# Reading the interface between a minibinder and ClpS

A phenylalanine projects from a helix of the Clp protease adaptor ClpS from Bacteroidota, and a 92-residue minibinder is modelled closing around its ring. All structures and outcomes here are computed rather than measured, so real binding may differ.

Target sequence: MGRNVTRQNPDSHHLADCQNGEERFLILHNDNVNTFDHVIDSLIEICDHDPVQAEQCAFITHHNGKCDVRKGDLETLKPQRDALLNRGLQVTID

Starting binder: MHGVFNVGMILKLLRSLRKKFDGELREIISELIEIVKEYGDDEEILEAFKEIVVFIILFDRNPTVSEEEFIKKLKKKYNKLLELVKEKKANQ

Co-folded model of the target and the binder:
């Protein structure tokens, strides 16, 4: 009965994620400070969005609370995160 | 965010989405364009439109179901919009 305690441990999933997590996401979060135009312009200028893409992301962020606006490795995303933060936007990297 | 999210932006988003799809989904998007052109100044209709637009954008970005399954769900939202439009006409 208690002799089945040797079953596999799920902790290996966490280690694999850390070792192979190259693709990350830059996440824009909604706030009550910034205008739609400021967000759209920032996405175009910093994240290389075309105007429709930036409008879609701003729309989703407003209605759903957040939106992924770029994907890439950390080396690529950190400068973009820092630039968006400097513009007063709320962003994280997942 | 704050500021006005208007009919012009909804039209731009819908026209961009229409280019990406064919068949029945394209036809539904075309009908949505015509409704928002006529009823875009009605706040209740505009709010229902925003929900539908987000629904289509999310499908386009990352489909989790087939287009056929998506269209069935979209039609439910679209039919509710059509009922609202009929109610607005009846109260004129």
């Amino acid at each position: 009965m208690g002799r089945n305690v040797t079953r596999q441990n799920p902790d290996s999933h966490h280690l694999a994620d850390c070792q192979n997590g190259e693709e990350r996401f830059l996440i824009l979060h909604n706030d009550n400070v910034n205008t739609f135009d400021h967000v759209i312009d920032s996405l175009i200028e910093i994240c290389d969005h075309d105007p429709v893409q930036a409008e879609q992301c701003a729309f989703i962020t407003h209605h759903n609370g957040k939106c992924d606006v770029r994907k890439g490795d950390l080396e690529t995303l950190k400068p973009q995160r820092d630039a968006l933060l400097n513009r007063g936007l709320q962003v994280t990297i997942d | 965010m704050h500021g006005v999210f208007n009919v012009g932006m909804i039209l731009k988003l819908l026209r961009s989405l229409r280019k990406k799809f064919d068949g029945e989904l394209r036809e539904i998007i075309s009908e949505l364009i015509e409704i928002v052109k006529e009823y875009g100044d009605d706040e209740e209709i505009l709010e229902a439109f925003k929900e539908i637009v987000v629904f289509i954008i999310l499908f386009d970005r990352n489909p989790t179901v087939s287009e056929e399954e998506f269209i069935k769900k979209l039609k439910k939202k679209y039919n509710k919009l059509l009922e609202l439009v009929k109610e607005k006409k009846a109260n004129q």

That phenylalanine is target F59, surrounded by binder F5, L13, K50, V53 and V54. The binder's N-terminal loop tucks M1 into a pocket lined by target F36, V39, A58, T61 and H62. Binder K12, in helix 1, forms a salt bridge with target E55, and binder R61, in helix 3, forms one with target D68.

Each mutant is made from and compared with the current lead, the best design so far, beginning with the starting binder.

## The N-terminal loop and the end of helix 3

The binder is modified through H2S, F5Y and R61N, and its predicted affinity falls. In the loop, S2 keeps a backbone hydrogen bond to target N34 but loses those to V33 and F36, while Y5 packs much as F5 does. Binder N61 gives up the salt bridge to target D68. Either site could account for the decline, and the starting binder remains the current lead.

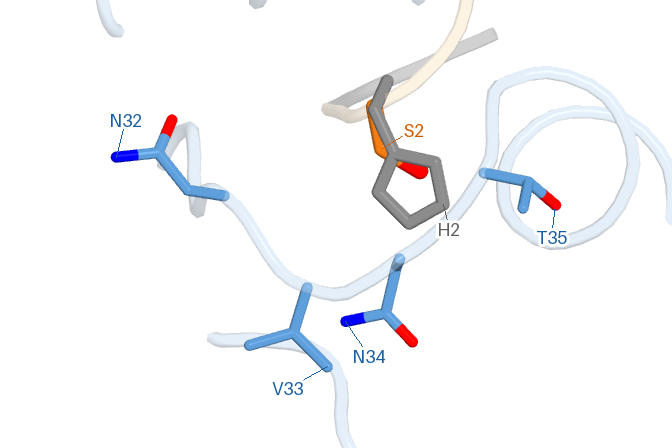
Binder H2S beside target V33 and N34, with the old side chain in gray, the new one in orange and target residues in blue. Throughout, dashed lines are the polar contacts of just the one model drawn; the text counts only contacts that most of the models share.

Binding is examined for the F5L, V54W and R61H mutant, and the computed result is a loss relative to the current lead. The bulky W54 extends from helix 3 to target I60 and N64, but H61 makes no lasting contact. The whole binder shifts, separating its I57 from target Q56 and its L58 from target I60. The added packing apparently cannot make up for these losses.

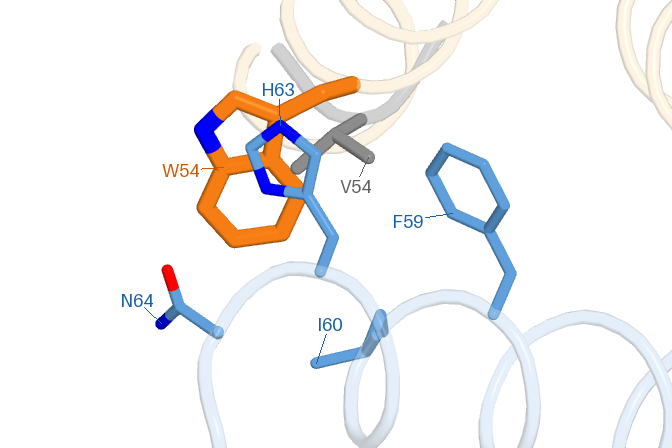
Binder V54W with target F59, I60, H63 and N64.

What R61Y alone does to predicted binding is reduce it. Arginine lies against target I60 and engages both the backbone and the carboxylate of D68. With tyrosine, the binder cannot be placed reliably, so its new contacts are unknown. A rigid, neutral ring is probably a poor substitute for a flexible, positive side chain beside an aspartate.

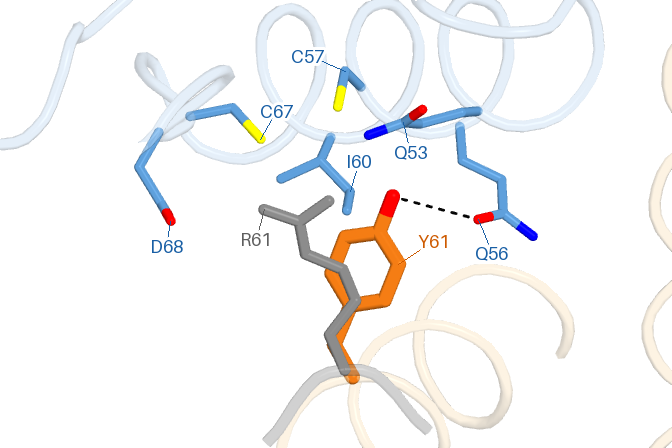
Binder R61Y with target Q56, I60 and D68.

For the binder carrying M1R, L13Y and L58A, predicted association is strongly disfavored relative to the current lead. No dependable pose emerges, leaving only the old contacts to reason from. Arginine would bring a charge into the largely nonpolar pocket, tyrosine could crowd target E55, Q56 and F59, and alanine might fall short of target I60. The separate costs cannot be told apart.

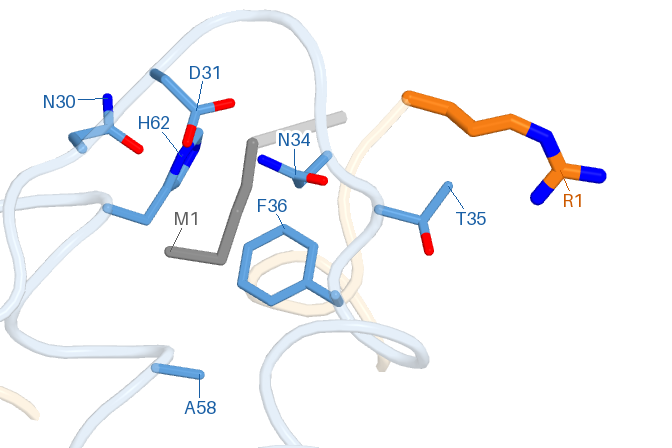
Binder M1R, laid onto the earlier design's pose, with target N30, D31, F36 and H62.

Consider H2M, L58K and R61K, which together are predicted to hurt binding. Binder M2 retains backbone hydrogen bonds to target N34 and F36, though not V33, and K61 preserves the bridge to target D68. However, neither new lysine packs well against target I60, and binder V54 parts from target H63. Conserving the charge pair seems insufficient when the contacts around it erode.

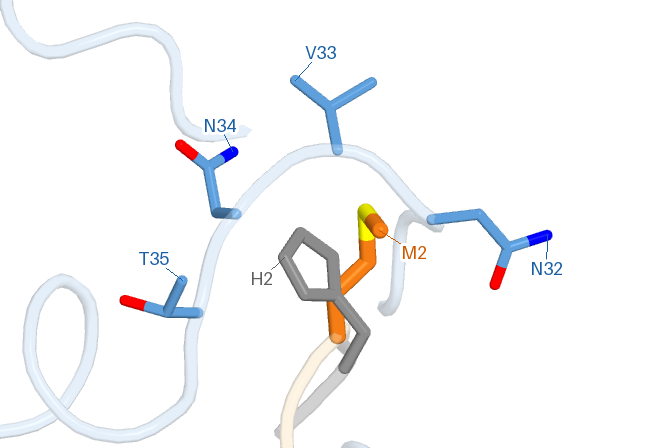
Binder H2M beside target N32, V33, N34 and T35.

## The pocket and the flanking helices

Once M1F is made, the binder is expected to grip the target about as tightly as the current lead does. The ring occupies the same pocket, additionally reaching target L28 and N34, and the residue gains a backbone hydrogen bond with target H62. Both hydrophobic side chains appear to fit, but the extra contacts bring no clear advantage, and the mutation is not kept.

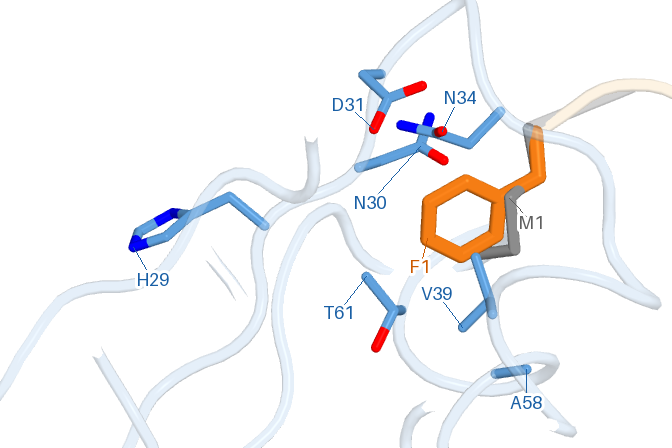
Binder M1F among target N30, D31, N34, V39, A58 and T61.

Through K12Q, I57Y and R61A the binder changes in helices 1 and 3, and its predicted affinity falls sharply. The charges that pair with target E55 and D68 both disappear, and a larger ring replaces the isoleucine resting on target Q56 and I60. Losing both salt bridges is a plausible cause, although the mutant's placement is too uncertain to confirm it.

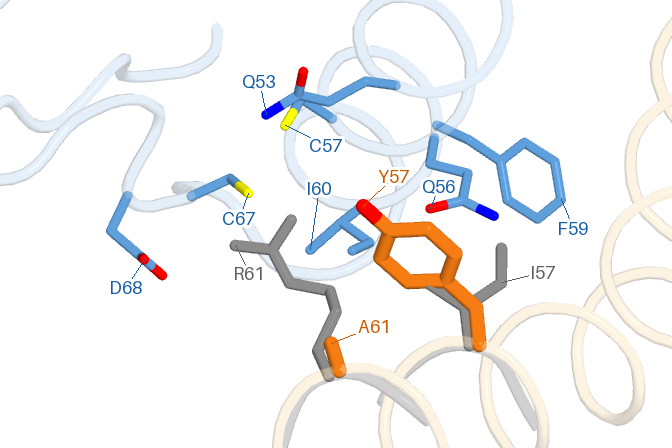
Binder I57Y and R61A, superimposed on the earlier design's pose, with target Q56, F59, I60 and D68.

When binding is examined for the M1F, G3V and S16N mutant, the result is a large predicted gain. F1 again fills the pocket. Where glycine only grazes target F36, V3 rests against both F36 and H62 at the rim, and N16 in helix 1 settles onto target V52. Binder F5, M9 and I10 also gain contact with target H62, F36 and F59 respectively, although binder H2 loses its hydrogen bond to target V33.

Since M1F alone changes little, the gain probably requires V3, N16 or both, perhaps in cooperation with the ring. Valine could both cover the rim and stiffen the loop. This mutant becomes the current lead, with all three mutations carried forward.

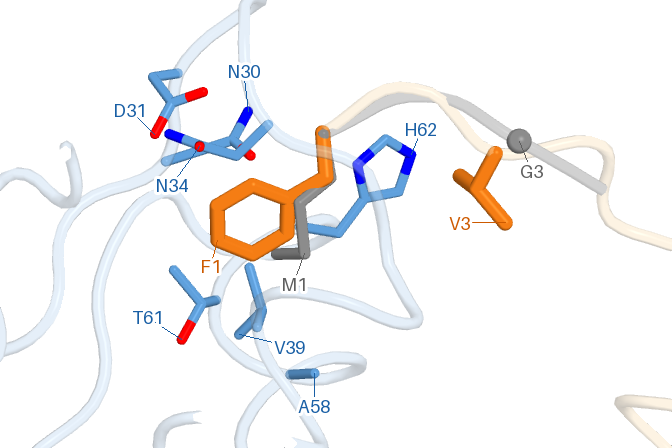
Binder M1F and G3V with target N30, D31, V39, T61 and H62.

What L17F does to modelled binding, relative to this new lead, is reduce it greatly. Leucine and phenylalanine alike only brush target Q56 from helix 1. Elsewhere, binder V3 leaves target H62, while binder M9 and I57 gain target F59. The local contacts do not explain so large a loss; the ring may disturb the binder's own packing.

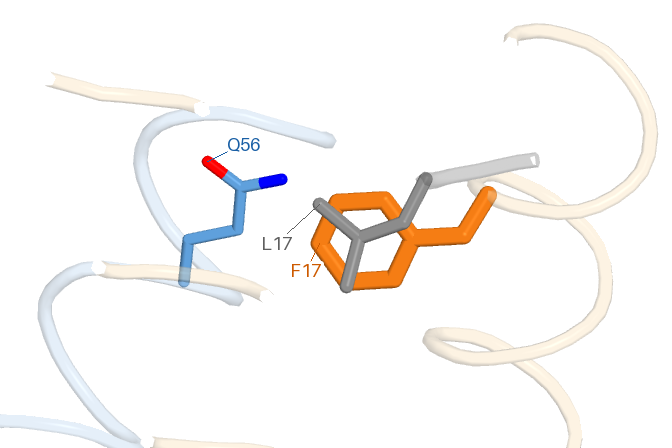
Binder L17F near target Q56.

## The surface around target F59 and the pocket rim

For the binder carrying K50S, association is predicted to be favored over the current lead. In that lead, K50 of helix 3 packs against target F59 but no longer against H63, whereas serine meets both. A small, neutral side chain may let the helix sit more comfortably against these rings without confining a charge. K50S is kept, and this mutant becomes the current lead.

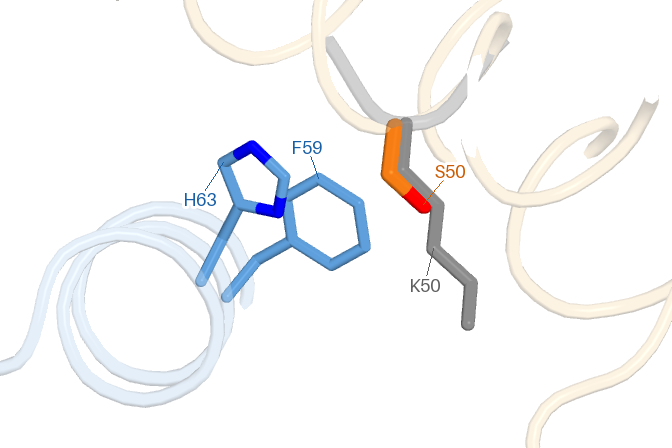
Binder K50S beside target F59 and H63.

Now take V3G, F5N and V54A, which in combination are expected to hurt binding. Binder G3 lets go of target F36 and H62, binder N5 lets go of target F59, and A54 only skims the surface where valine covers target F59 and H63. Each mutation removes nonpolar bulk from an aromatic patch, a likely shared reason for the decline.

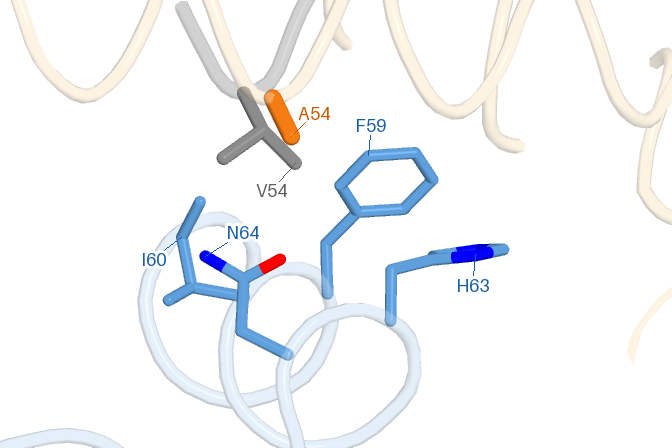
Binder V54A with target F59, I60, H63 and N64.

Once F1M, M9F and I10V are made, the binder is predicted to grip far more loosely than the current lead. Methionine stays in the pocket but loses target L28 and N34 and the hydrogen bond with H62. In helix 1, F9 spreads across target F36, I40 and E55, while the shorter V10 scarcely reaches target F59, which binder F5 also leaves. Because methionine and phenylalanine rank alike in the starting binder, F1M cannot simply be assigned the blame.

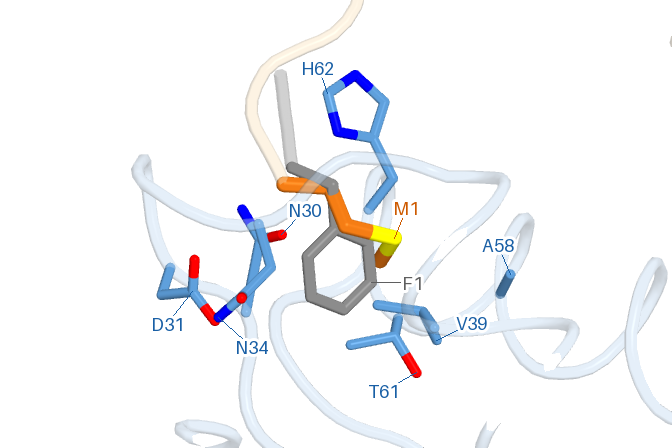
Binder F1M among target N30, D31, V39, A58, T61 and H62.

The binder is altered through V3G, I10V and S50M, and its computed affinity falls. The long M50 reaches target F36 and H62 as well as F59 and H63, and here V10 keeps its contact with target F59. Yet glycine withdraws from the pocket rim, binder V53 loses target F59, and binder R61 loses its hydrogen bond to the backbone of target D68. Reaching the rim from helix 3 apparently does not offset these losses.

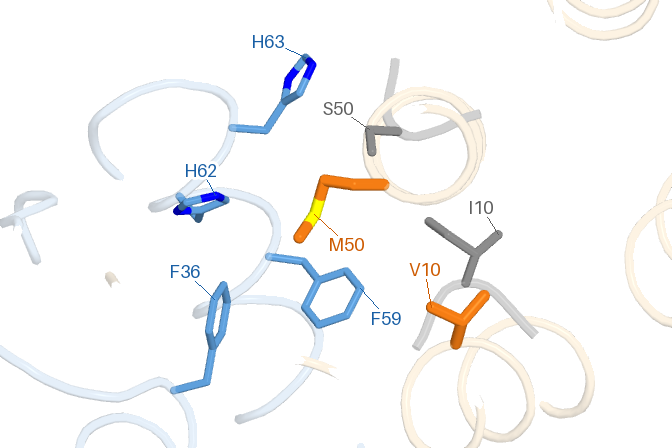
Binder S50M and I10V with target F36, F59, H62 and H63.

Binding is assessed for the V3G, N6M and V54A mutant, and the prediction is a large loss against the current lead. Loop position 6 has no stable target contact before or after. G3 again vacates the rim, and A54 retains target H63 but not F59. Binder F1 and I10 also lose packing against target H62 and F59 respectively. Thinner coverage of these rings is a likely cause, though an indirect effect of N6M remains possible.

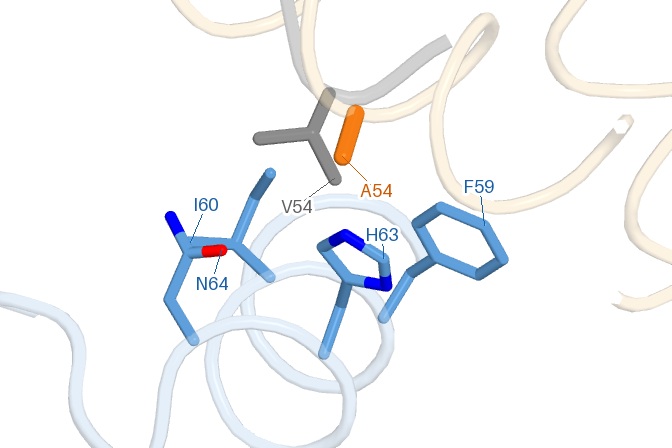
Binder V54A opposite target F59, I60, H63 and N64.

What S50N does to predicted binding is reduce it severely. Asparagine touches target F59 and H63 just as serine does, so the contacts at this position offer little explanation. In the loop, binder V3 trades target H62 for T35. Serine outranks both lysine and asparagine in single mutations, and the mutant containing methionine also loses, which suggests that small size matters here.

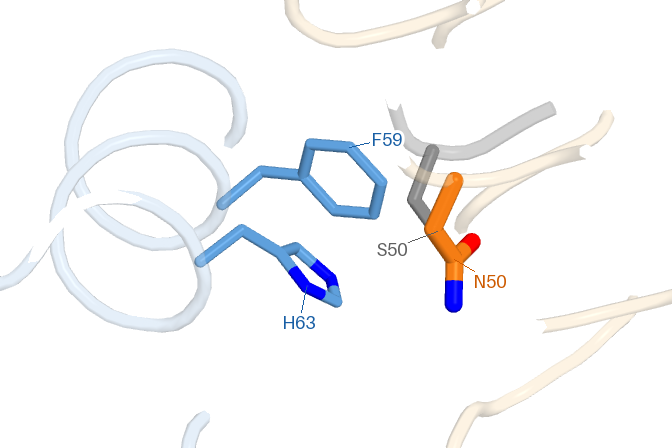
Binder S50N beside target F59 and H63.

## Helix 1 and target E55

For the binder carrying M9F alone, modelled association is disfavored relative to the current lead. Methionine lies against target F36, whereas phenylalanine lies against target E55 instead. Exchanging a hydrophobic partner for a charged one looks unfavorable. However, the earlier mutant containing F9 keeps target F36 and also loses, so the broader inference is that a flexible chain suits this position better than a rigid ring.

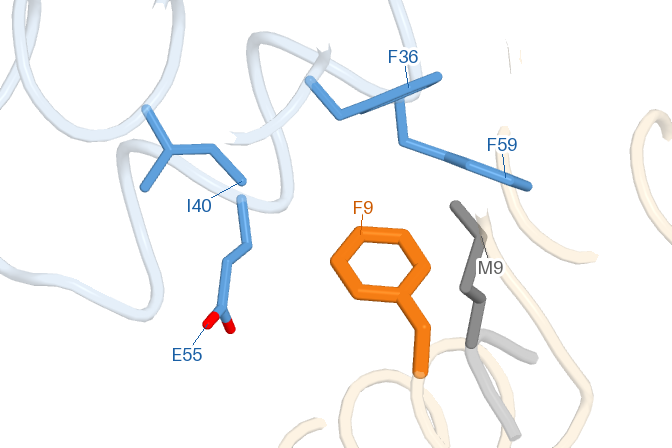
Binder M9F with target F36, I40, E55 and F59.

Consider I10T, K12Q and L58A, which together are predicted to hurt binding badly. No trustworthy arrangement of the complex is found. In the current lead, these residues pack against target F59, pair with target E55 and cover target I60 respectively. Threonine adds polarity, glutamine removes the charge and alanine shortens the reach, so each may contribute. The current lead is unchanged.

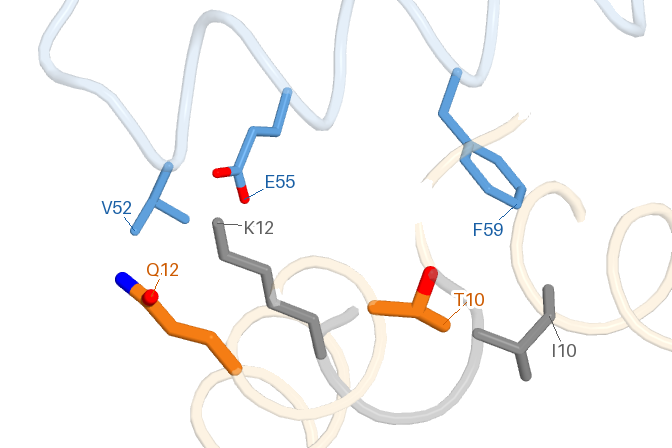
Binder K12Q and I10T with target V52, E55 and F59.

## The whole interface

The best design overall carries M1F, G3V, S16N and K50S. Its predicted binding is far better than that of the starting binder, and its interface is modelled with confidence.

Final binder: FHVVFNVGMILKLLRNLRKKFDGELREIISELIEIVKEYGDDEEILEAFSEIVVFIILFDRNPTVSEEEFIKKLKKKYNKLLELVKEKKANQ

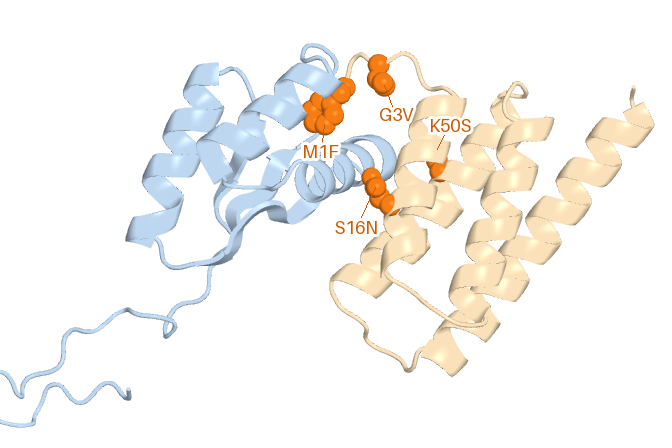
The final complex, with the target in pale blue, the binder in pale orange and the side chains that differ from the start as orange spheres.

The predictions favor a binder that places a large hydrophobic residue, phenylalanine or methionine, at position 1 in the pocket, with the loop's backbone hydrogen-bonded to target N30, D31 and N34. They also favor valine at position 3 against target F36 and H62. Every mutant that restores glycine there ranks lower, although that change is never made alone. Binder N16, against target V52, belongs to the same favorable combination.

Around target F59, the preferred surface is nonpolar, supplied by binder F5, I10, L13, V53 and V54, with a small serine at position 50. Flexible binder M9 covers target F36, and binder I57 and L58 cover target I60. At the edges, the favored designs pair binder K12 with target E55 and binder R61 with target D68.

Single mutations argue against aromatic rings at binder positions 9, 17 and 61, and against lysine or asparagine at 50. Combined mutations caution, less directly, against a charged side chain in the pocket, trimming the hydrophobic residues and removing the salt bridges. A larger side chain that touches more of ClpS is not necessarily predicted to bind it better.